# Nanobody substitutions against a rhodanese domain-containing protein

The binder covers a surface of strands, helices and loops on a rhodanese domain-containing protein from Actinomycetota, where valines, leucines and alanines lie among polar and acidic residues.

Target sequence: MDHTVHEVTVEELAASREGGVTVLDVRSPQEYAQGHVPGAVNVTLEELLSAPAAAGTDGVHVVCQSGHRSAEAVRALQEAGVTAVSVAGGTSAWIESGRDVEGGEQ

Starting nanobody: ELQLVESGGGLVQAGGSLTVSCAASGFTLDGYATGWSRQAPGKERELVAYIFGRGFIRYEDTVKGRFTISRDNAKNTLYLQMNSLKPEDTAMYYCARSDPGKPGSHYWGQGTQVTVSG

Co-folded model of the target and the binder:
């Protein structure tokens, strides 16, 4: 089996955030604290991979630093039956697009 | 050694409330994804509610709005408050912890029976 990892752009993420979608940041707690997409919730990649079905039945947007870890996460989520999309270019692309970040731990 | 001990199950009438508890030892709750699953007779075990180590919470759709997962990190205890109980909620309720290094693997408690009559 192979599933195509569904991706969205940072522009699409910004639009979806206005509608209140869940955004999971799968980076380390340290990376998250240094700056993250506003409203994103930190669930490390290792933790998410350990229980992908537990991420729920609603769709999630998954972000990491550059897109690699979030693509891995989305693959696992899709295999577990969870609707999920990866944010292309990750937090780096979000920042490069000129958008704000939040800091601090959650 | 890792242990998960559920308690608080029992018989309750439809429309009633019940809280089940899970005392954890051998690890700290805020370091892991933990939660509740249930298994009714003749059915597969299903996820009910999960809380990830950093506090992200998800519920299965049929319990959303009726059940509340919480934890008390000082007591290392996980709770499931169940309101507006229905006969369909009758099941053995298991406390679970995921294993970050072994996807799909879980540590389970022995379970506590919840029976909803009426």
């Amino acid at each position: 089996m192979d599933h195509t990892v569904h991706e969205v752009t940072v522009e699409e993420l910004a639009a979806s955030r206005e509608g209140g979608v869940t955004v999971l940041d799968v980076r380390s707690p340290q990376e998250y604290a240094q700056g993250h997409v506003p409203g994103a919730v930190n669930v490390t990649l290792e933790e998410l991979l350990s229980a992908p079905a537990a991420a729920g039945t609603d769709g999630v947007h998954v972000v990491c630093q550059s897109g690699h870890r979030s693509a891995e996460a989305v693959r696992a989520l899709q295999e577990a039956g969870v609707t999920a999309v990866s944010v292309a270019g990750g937090t780096s692309a979000w920042i490069e697009s000129g958008r704000d970040v939040e800091g601090g731990e959650q | 050694e890792l242990q998960l001990v559920e308690s608080g199950g029992g018989l309750v009438q439809a429309g009633g409330s019940l809280t089940v508890s899970c005392a954890a030892s051998g690890f700290t709750l805020d370091g892991y994804a933990t939660g509740w699953s249930r298994q009714a007779p003749g059915k597969e075990r299903e996820l009910v509610a999960y809380i990830f180590g950093r506090g992200f919470i998800r519920y299965e759709d049929t319990v959303k709005g009726r059940f509340t997962i919480s934890r008390d990190n000082a007591k290392n205890t996980l709770y499931l408050q169940m309101n507006s109980l229905k006969p369909e909620d009758t099941a053995m309720y298991y406390c679970a912890r995921s294993d970050p290094g072994k996807p799909g693997s879980h540590y389970w408690g022995q379970g506590t029976q919840v029976t909803v009559s009426g």

All structures and changes in binding are computed predictions, unconfirmed by measurement. Numbering runs sequentially along each chain, without an antibody scheme. Substitutions are always in the binder, and each variant is built on and compared with the working design, the best so far.

## 1. Positions 98 and 100

Serine 98 to isoleucine and proline 100 to arginine alter CDR3. Ser98 hydrogen-bonds to target Ser50, and Pro100 rests against target Glu46 and Ser50. The pair is predicted to compromise affinity severely. No reliable pose emerges, and neither substitution can be singled out.

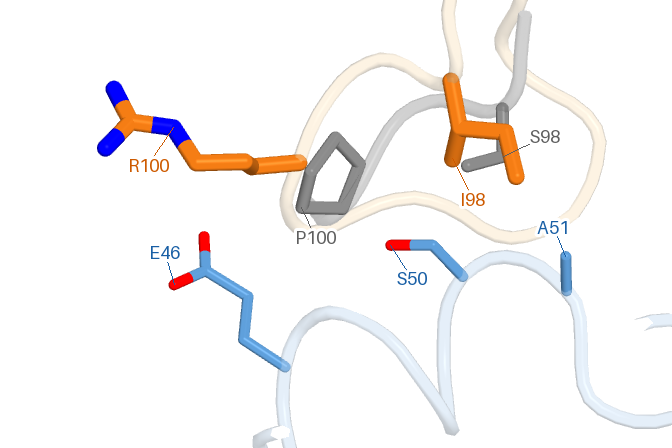
Serine 98 to isoleucine and proline 100 to arginine (old side chains gray, new orange) near target Glu46 and Ser50 (blue). Throughout, dashed lines are the polar contacts of just the one model drawn; the text goes by what most predictions agree on, which may be fewer bonds.

## 2. Position 58

Arginine 58 to tryptophan replaces a CDR2 residue that hydrogen-bonds to the backbone of target Ala55 and Asp58 and touches target Ala55 and Gly56. This makes the modelled interaction much weaker. The binder has no dependable placement, perhaps because the bulky ring fits poorly.

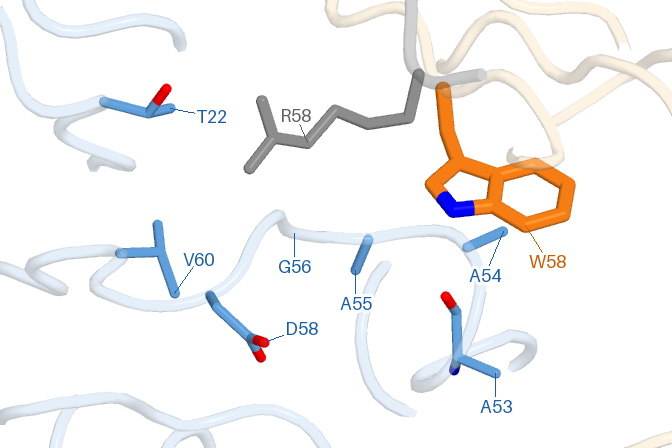
Arginine 58 to tryptophan, with target Ala55, Gly56 and Asp58.

## 3. Position 58

Arginine 58 to lysine exchanges the same backbone-binding residue for another cation. Upon substitution, the complex is expected to form less readily. Lys58 still touches target Ala55 and Gly56 but lacks the hydrogen bonds, suggesting that charge alone is insufficient.

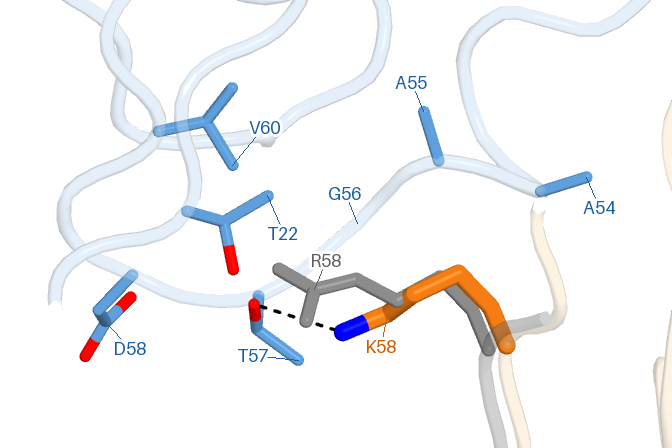
Arginine 58 to lysine, with target Ala55, Gly56 and Asp58.

## 4. Positions 54 and 58

Arginine 54 to serine accompanies arginine 58 to asparagine. In CDR2, Arg54 touches target Pro29 and hydrogen-bonds to target Asn42, while Arg58 holds the target backbone. With both substitutions, predicted affinity falls sharply. There is no trustworthy pose to show why.

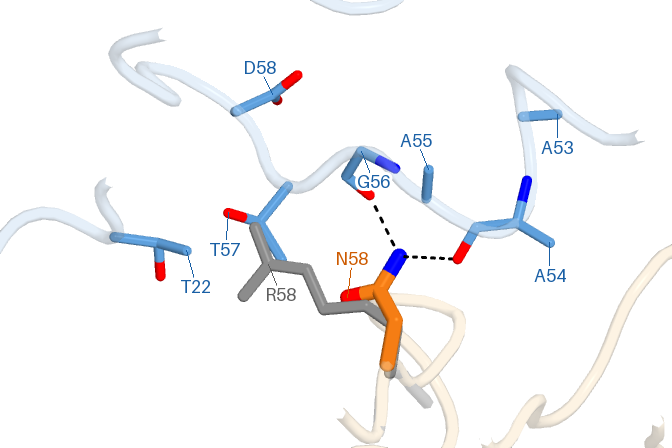
Arginine 58 to asparagine, with target Ala54, Ala55 and Gly56.

## 5. Position 58

The binder is altered by arginine 58 to asparagine alone, at the contact with target Ala55, Gly56 and Asp58. Its modelled grip tightens, and this becomes the working design.

Asn58 hydrogen-bonds to the backbone of target Ala54 and Gly56, and binder Phe56 gains contact with target Ala55. Binder Asp61 loses its bond to target Thr57 but also escapes the like charge of target Asp58. A short amide probably suits this stretch of backbone, and the result implicates Ser54 in variant 4.

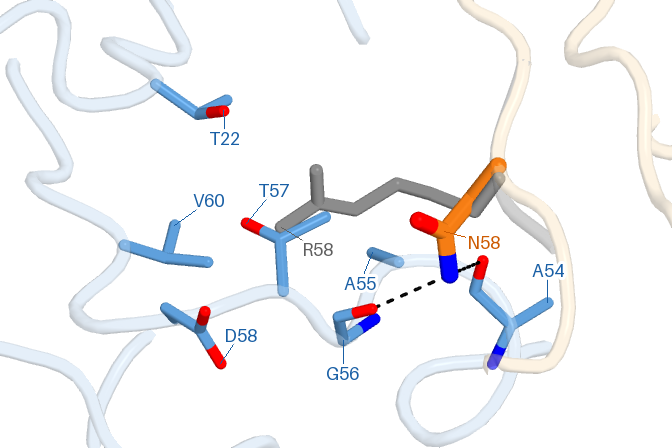
Arginine 58 to asparagine, with target Ala54, Gly56 and Thr57.

## 6. Positions 54 and 55

Arginine 54 to histidine comes with glycine 55 to glutamine. Arg54 contacts target Pro29 and Asn42, and its backbone now bonds to target Gln106, which Gly55 only grazes. The pair is predicted to reduce affinity greatly. The pose is too uncertain to separate their effects.

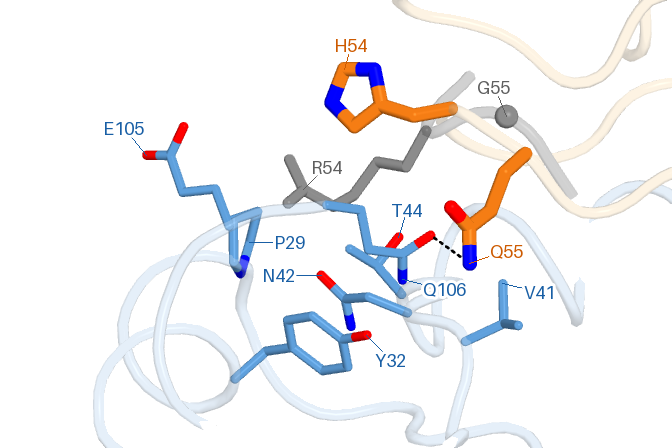
Arginine 54 to histidine and glycine 55 to glutamine, with target Pro29, Asn42 and Gln106.

## 7. Position 54

Arginine 54 to tyrosine puts a ring at the contact with target Pro29, Asn42 and Gln106. The substitution heavily compromises computed affinity. No credible pose results; a rigid ring may be unable to copy arginine's flexible reach.

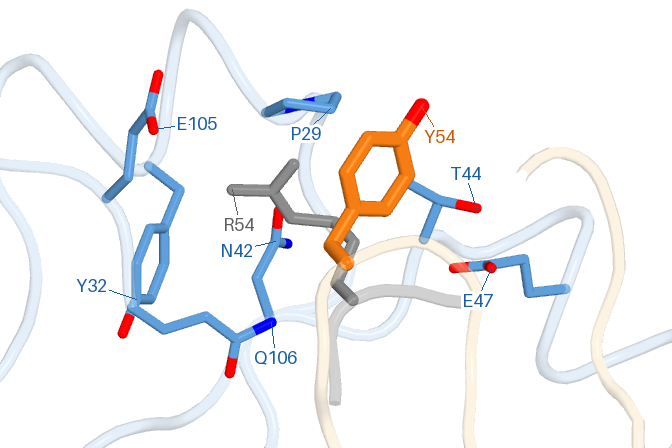
Arginine 54 to tyrosine, with target Pro29, Asn42 and Gln106.

## 8. Position 56

Phenylalanine 56 to methionine replaces a CDR2 ring lying on target Thr22, Leu24, Val41, Val43 and Ala55. Relative to the working design, the predicted interaction is much weaker. Met56 keeps these contacts except Thr22, so this largely hydrophobic patch seems to prefer a broad ring to a flexible chain.

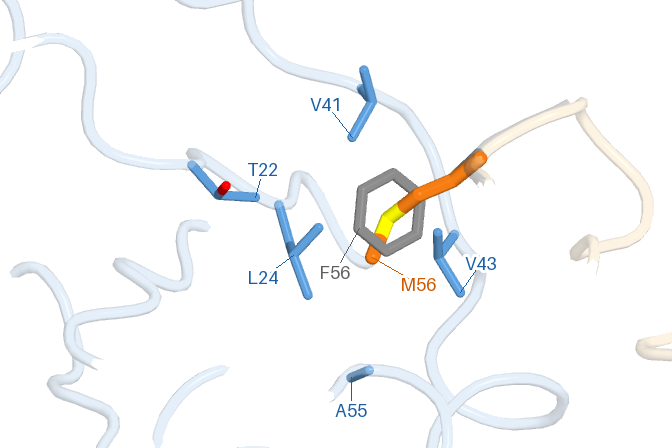
Phenylalanine 56 to methionine, with target Thr22, Leu24, Val41 and Val43.

## 9. Positions 53 and 101

Glycine 53 to serine in CDR2 joins glycine 101 to glutamate in CDR3. The Gly53 backbone hydrogen-bonds to target Glu47, while Gly101 has no lasting contact. The complex is expected to form more readily, and both substitutions carry forward.

Ser53 adds a side-chain hydrogen bond to Glu47, binder Asn58 settles against target Ala55, and Glu101 finds no steady partner. The hydroxyl-carboxylate bond is a plausible cause, but neither substitution is tested alone.

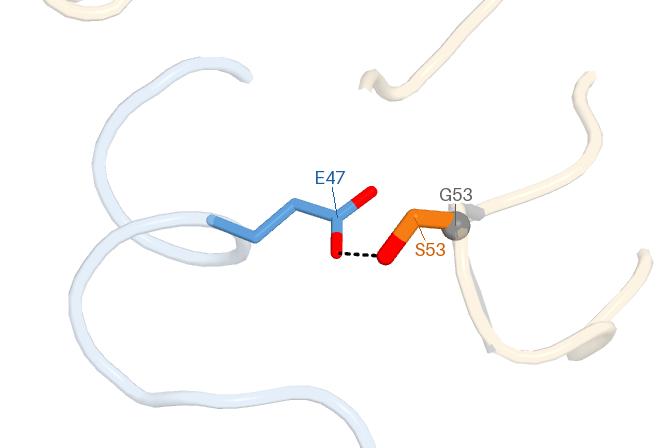
Glycine 53 to serine, with target Glu47.

## 10. Position 54

Arginine 54 to serine shortens a residue that contacts target Pro29, Asn42 and Gln106 and now forms a salt bridge with target Glu105. Predicted affinity falls steeply. Ser54 makes only a hydrogen bond to the Asn42 backbone, probably lacking the length and charge for the rest.

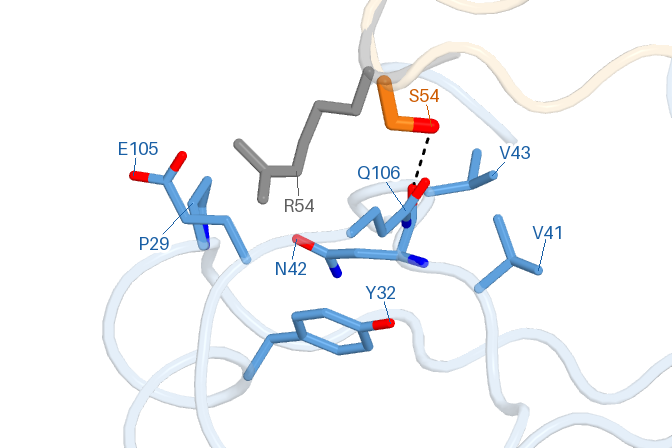
Arginine 54 to serine, with target Pro29, Asn42 and Glu105.

## 11. Position 53

The binder is altered by serine 53 to histidine, where backbone and hydroxyl both bond to target Glu47. Its computed grip loosens greatly. No reliable pose remains, possibly because the site has room only for small residues.

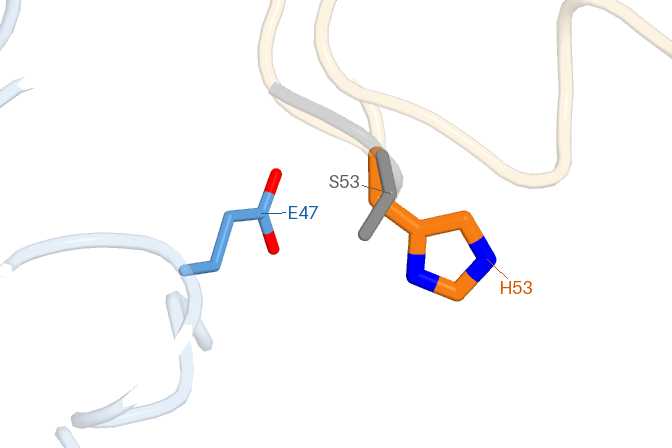
Serine 53 to histidine, with target Glu47.

## 12. Position 56

Phenylalanine 56 to tyrosine adds a hydroxyl to the ring covering the patch around target Leu24 and Val41. It is predicted to preserve affinity, and the working design keeps Phe56. Tyr56 retains the packing and hydrogen-bonds to the backbone of target Ala55, which may only repay the cost of removing water from the hydroxyl.

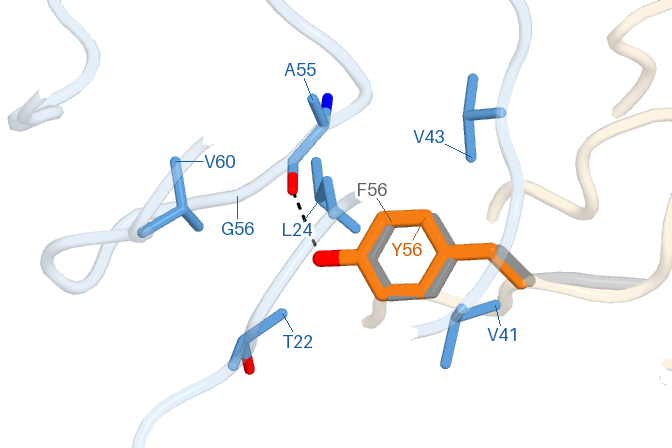
Phenylalanine 56 to tyrosine, with target Leu24, Val41 and Ala55.

## 13. Position 106

Histidine 106 to phenylalanine changes a CDR3 residue that just brushes target Ala51. The substitution boosts predicted affinity and joins the working design. Phe106 sits against Ala51, although binder Ser98 leaves target Ser50 and binder Ala33 loses its packing against target Glu47. A nonpolar ring likely suits the alanine methyl group better.

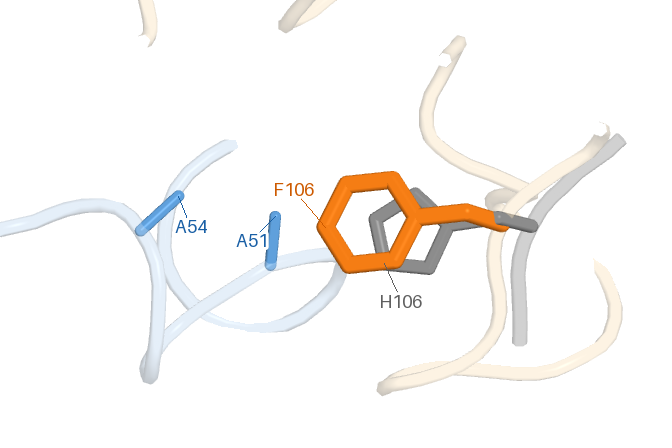
Histidine 106 to phenylalanine, with target Ala51 and Ala54.

## 14. Position 54

Arginine 54 to asparagine puts a neutral amide at the contact with target Pro29, Asn42, Glu105 and Gln106. This makes the modelled interaction weaker. Asn54 bonds only to the Asn42 backbone. New contacts elsewhere, including binder Phe52 with target Leu48, apparently do not offset the lost salt bridge and packing.

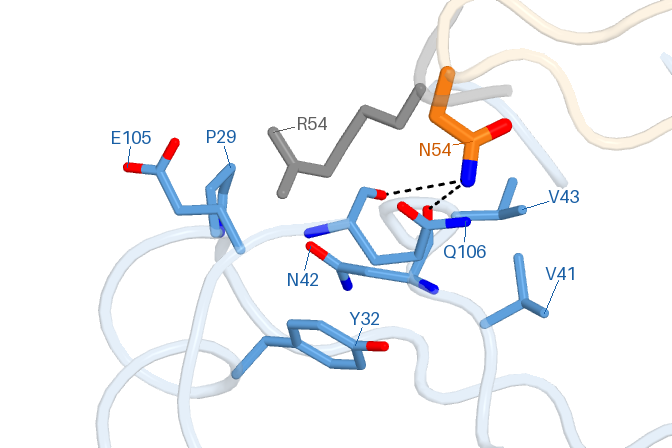
Arginine 54 to asparagine, with target Pro29, Asn42 and Glu105.

## 15. Position 54

Arginine 54 to tyrosine recurs, now in a working design where the arginine also pairs with target Glu105. The complex is expected to form less readily. Tyr54 touches target Pro29 and Thr44 and keeps the backbone bond to target Gln106. Losing the bonds to target Asn42 and Glu105 probably outweighs the added packing.

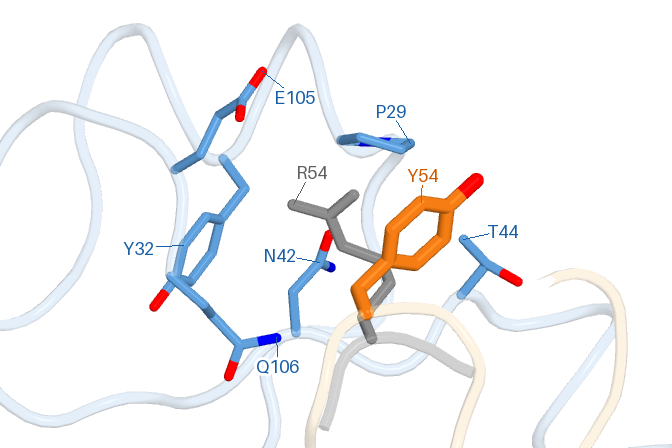
Arginine 54 to tyrosine, with target Pro29, Thr44 and Glu105.

## 16. Positions 56 and 104

Phenylalanine 56 to aspartate accompanies glycine 104 to leucine. Phe56 covers the target's hydrophobic patch, and Gly104 in CDR3 bonds backbone to backbone with target Ser50. Computed affinity falls sharply, leaving no convincing pose. A charge on that patch is probably costly, though Leu104 may contribute.

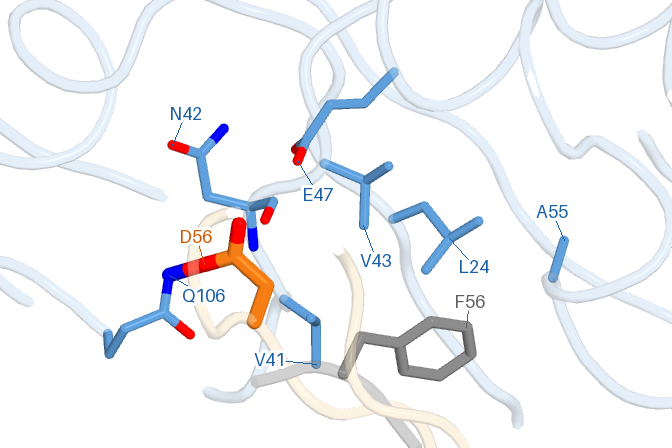
Phenylalanine 56 to aspartate, with target Leu24, Val41 and Val43.

## 17. Positions 54 and 55

The binder is altered by arginine 54 to leucine and glycine 55 to tyrosine. Arg54 spans target Pro29, Asn42, Glu105 and Gln106, while Gly55 skims Gln106. The modelled grip loosens greatly. Leu54 touches only Asn42 and Tyr55 gains nothing, so the missing arginine contacts are a likely, though not isolated, cause.

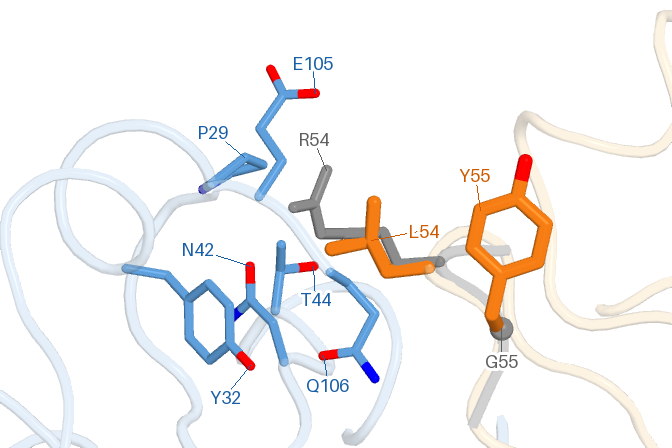
Arginine 54 to leucine and glycine 55 to tyrosine, with target Asn42, Glu105 and Gln106.

## 18. Positions 104 and 106

Glycine 104 to tryptophan and phenylalanine 106 to glycine change the residues meeting target Ser50 and Ala51, respectively. The pair is predicted to reduce affinity. Trp104 reaches target Glu79 and Ala80 but lacks the Ser50 backbone bond, and Gly106 makes no lasting contact. Either loss could be responsible.

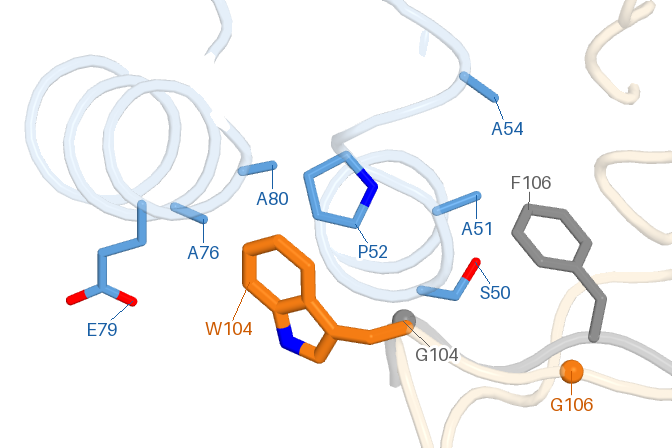
Glycine 104 to tryptophan and phenylalanine 106 to glycine, with target Ser50, Ala51, Glu79 and Ala80.

## The best design

Variant 13 is the best overall, with a confidently modelled interface and much stronger predicted binding than the start. It carries glycine 53 to serine, arginine 58 to asparagine, glycine 101 to glutamate and histidine 106 to phenylalanine.

Final sequence: ELQLVESGGGLVQAGGSLTVSCAASGFTLDGYATGWSRQAPGKERELVAYIFSRGFINYEDTVKGRFTISRDNAKNTLYLQMNSLKPEDTAMYYCARSDPEKPGSFYWGQGTQVTVSG

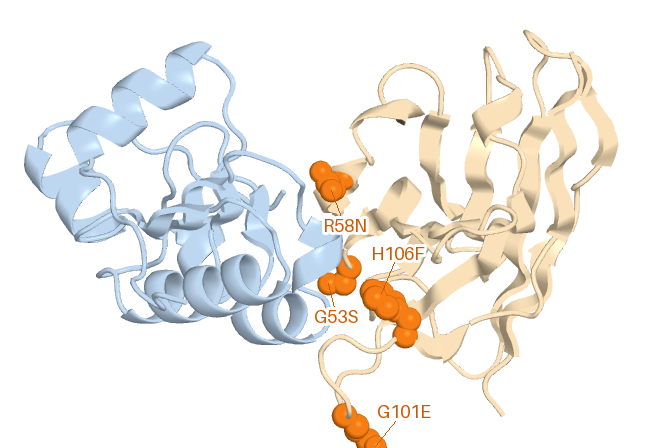
The final complex, with the target pale blue, the binder pale orange and the substituted side chains as orange spheres.

## What this target wants

The predictions favor an interface carried by CDR2, where binder Phe52, never varied, lies on target Val43, Glu47, Ala54 and Ala55. They favor arginine at position 54 to reach target Asn42 and Glu105, phenylalanine or tyrosine at 56 to cover the hydrophobic patch, and asparagine at 58 to bond to the target backbone. Position 53 appears to suit a small hydrogen-bond donor facing target Glu47, although serine's gain is seen only alongside Glu101.

In CDR3, the models favor phenylalanine at 106 against target Ala51. They also support keeping the Gly104 backbone bond to target Ser50, on evidence from paired substitutions only.

The predictions argue against replacing Arg54, removing the ring at 56, placing bulky rings at 53 or 58, and relying on positive charge alone at 58.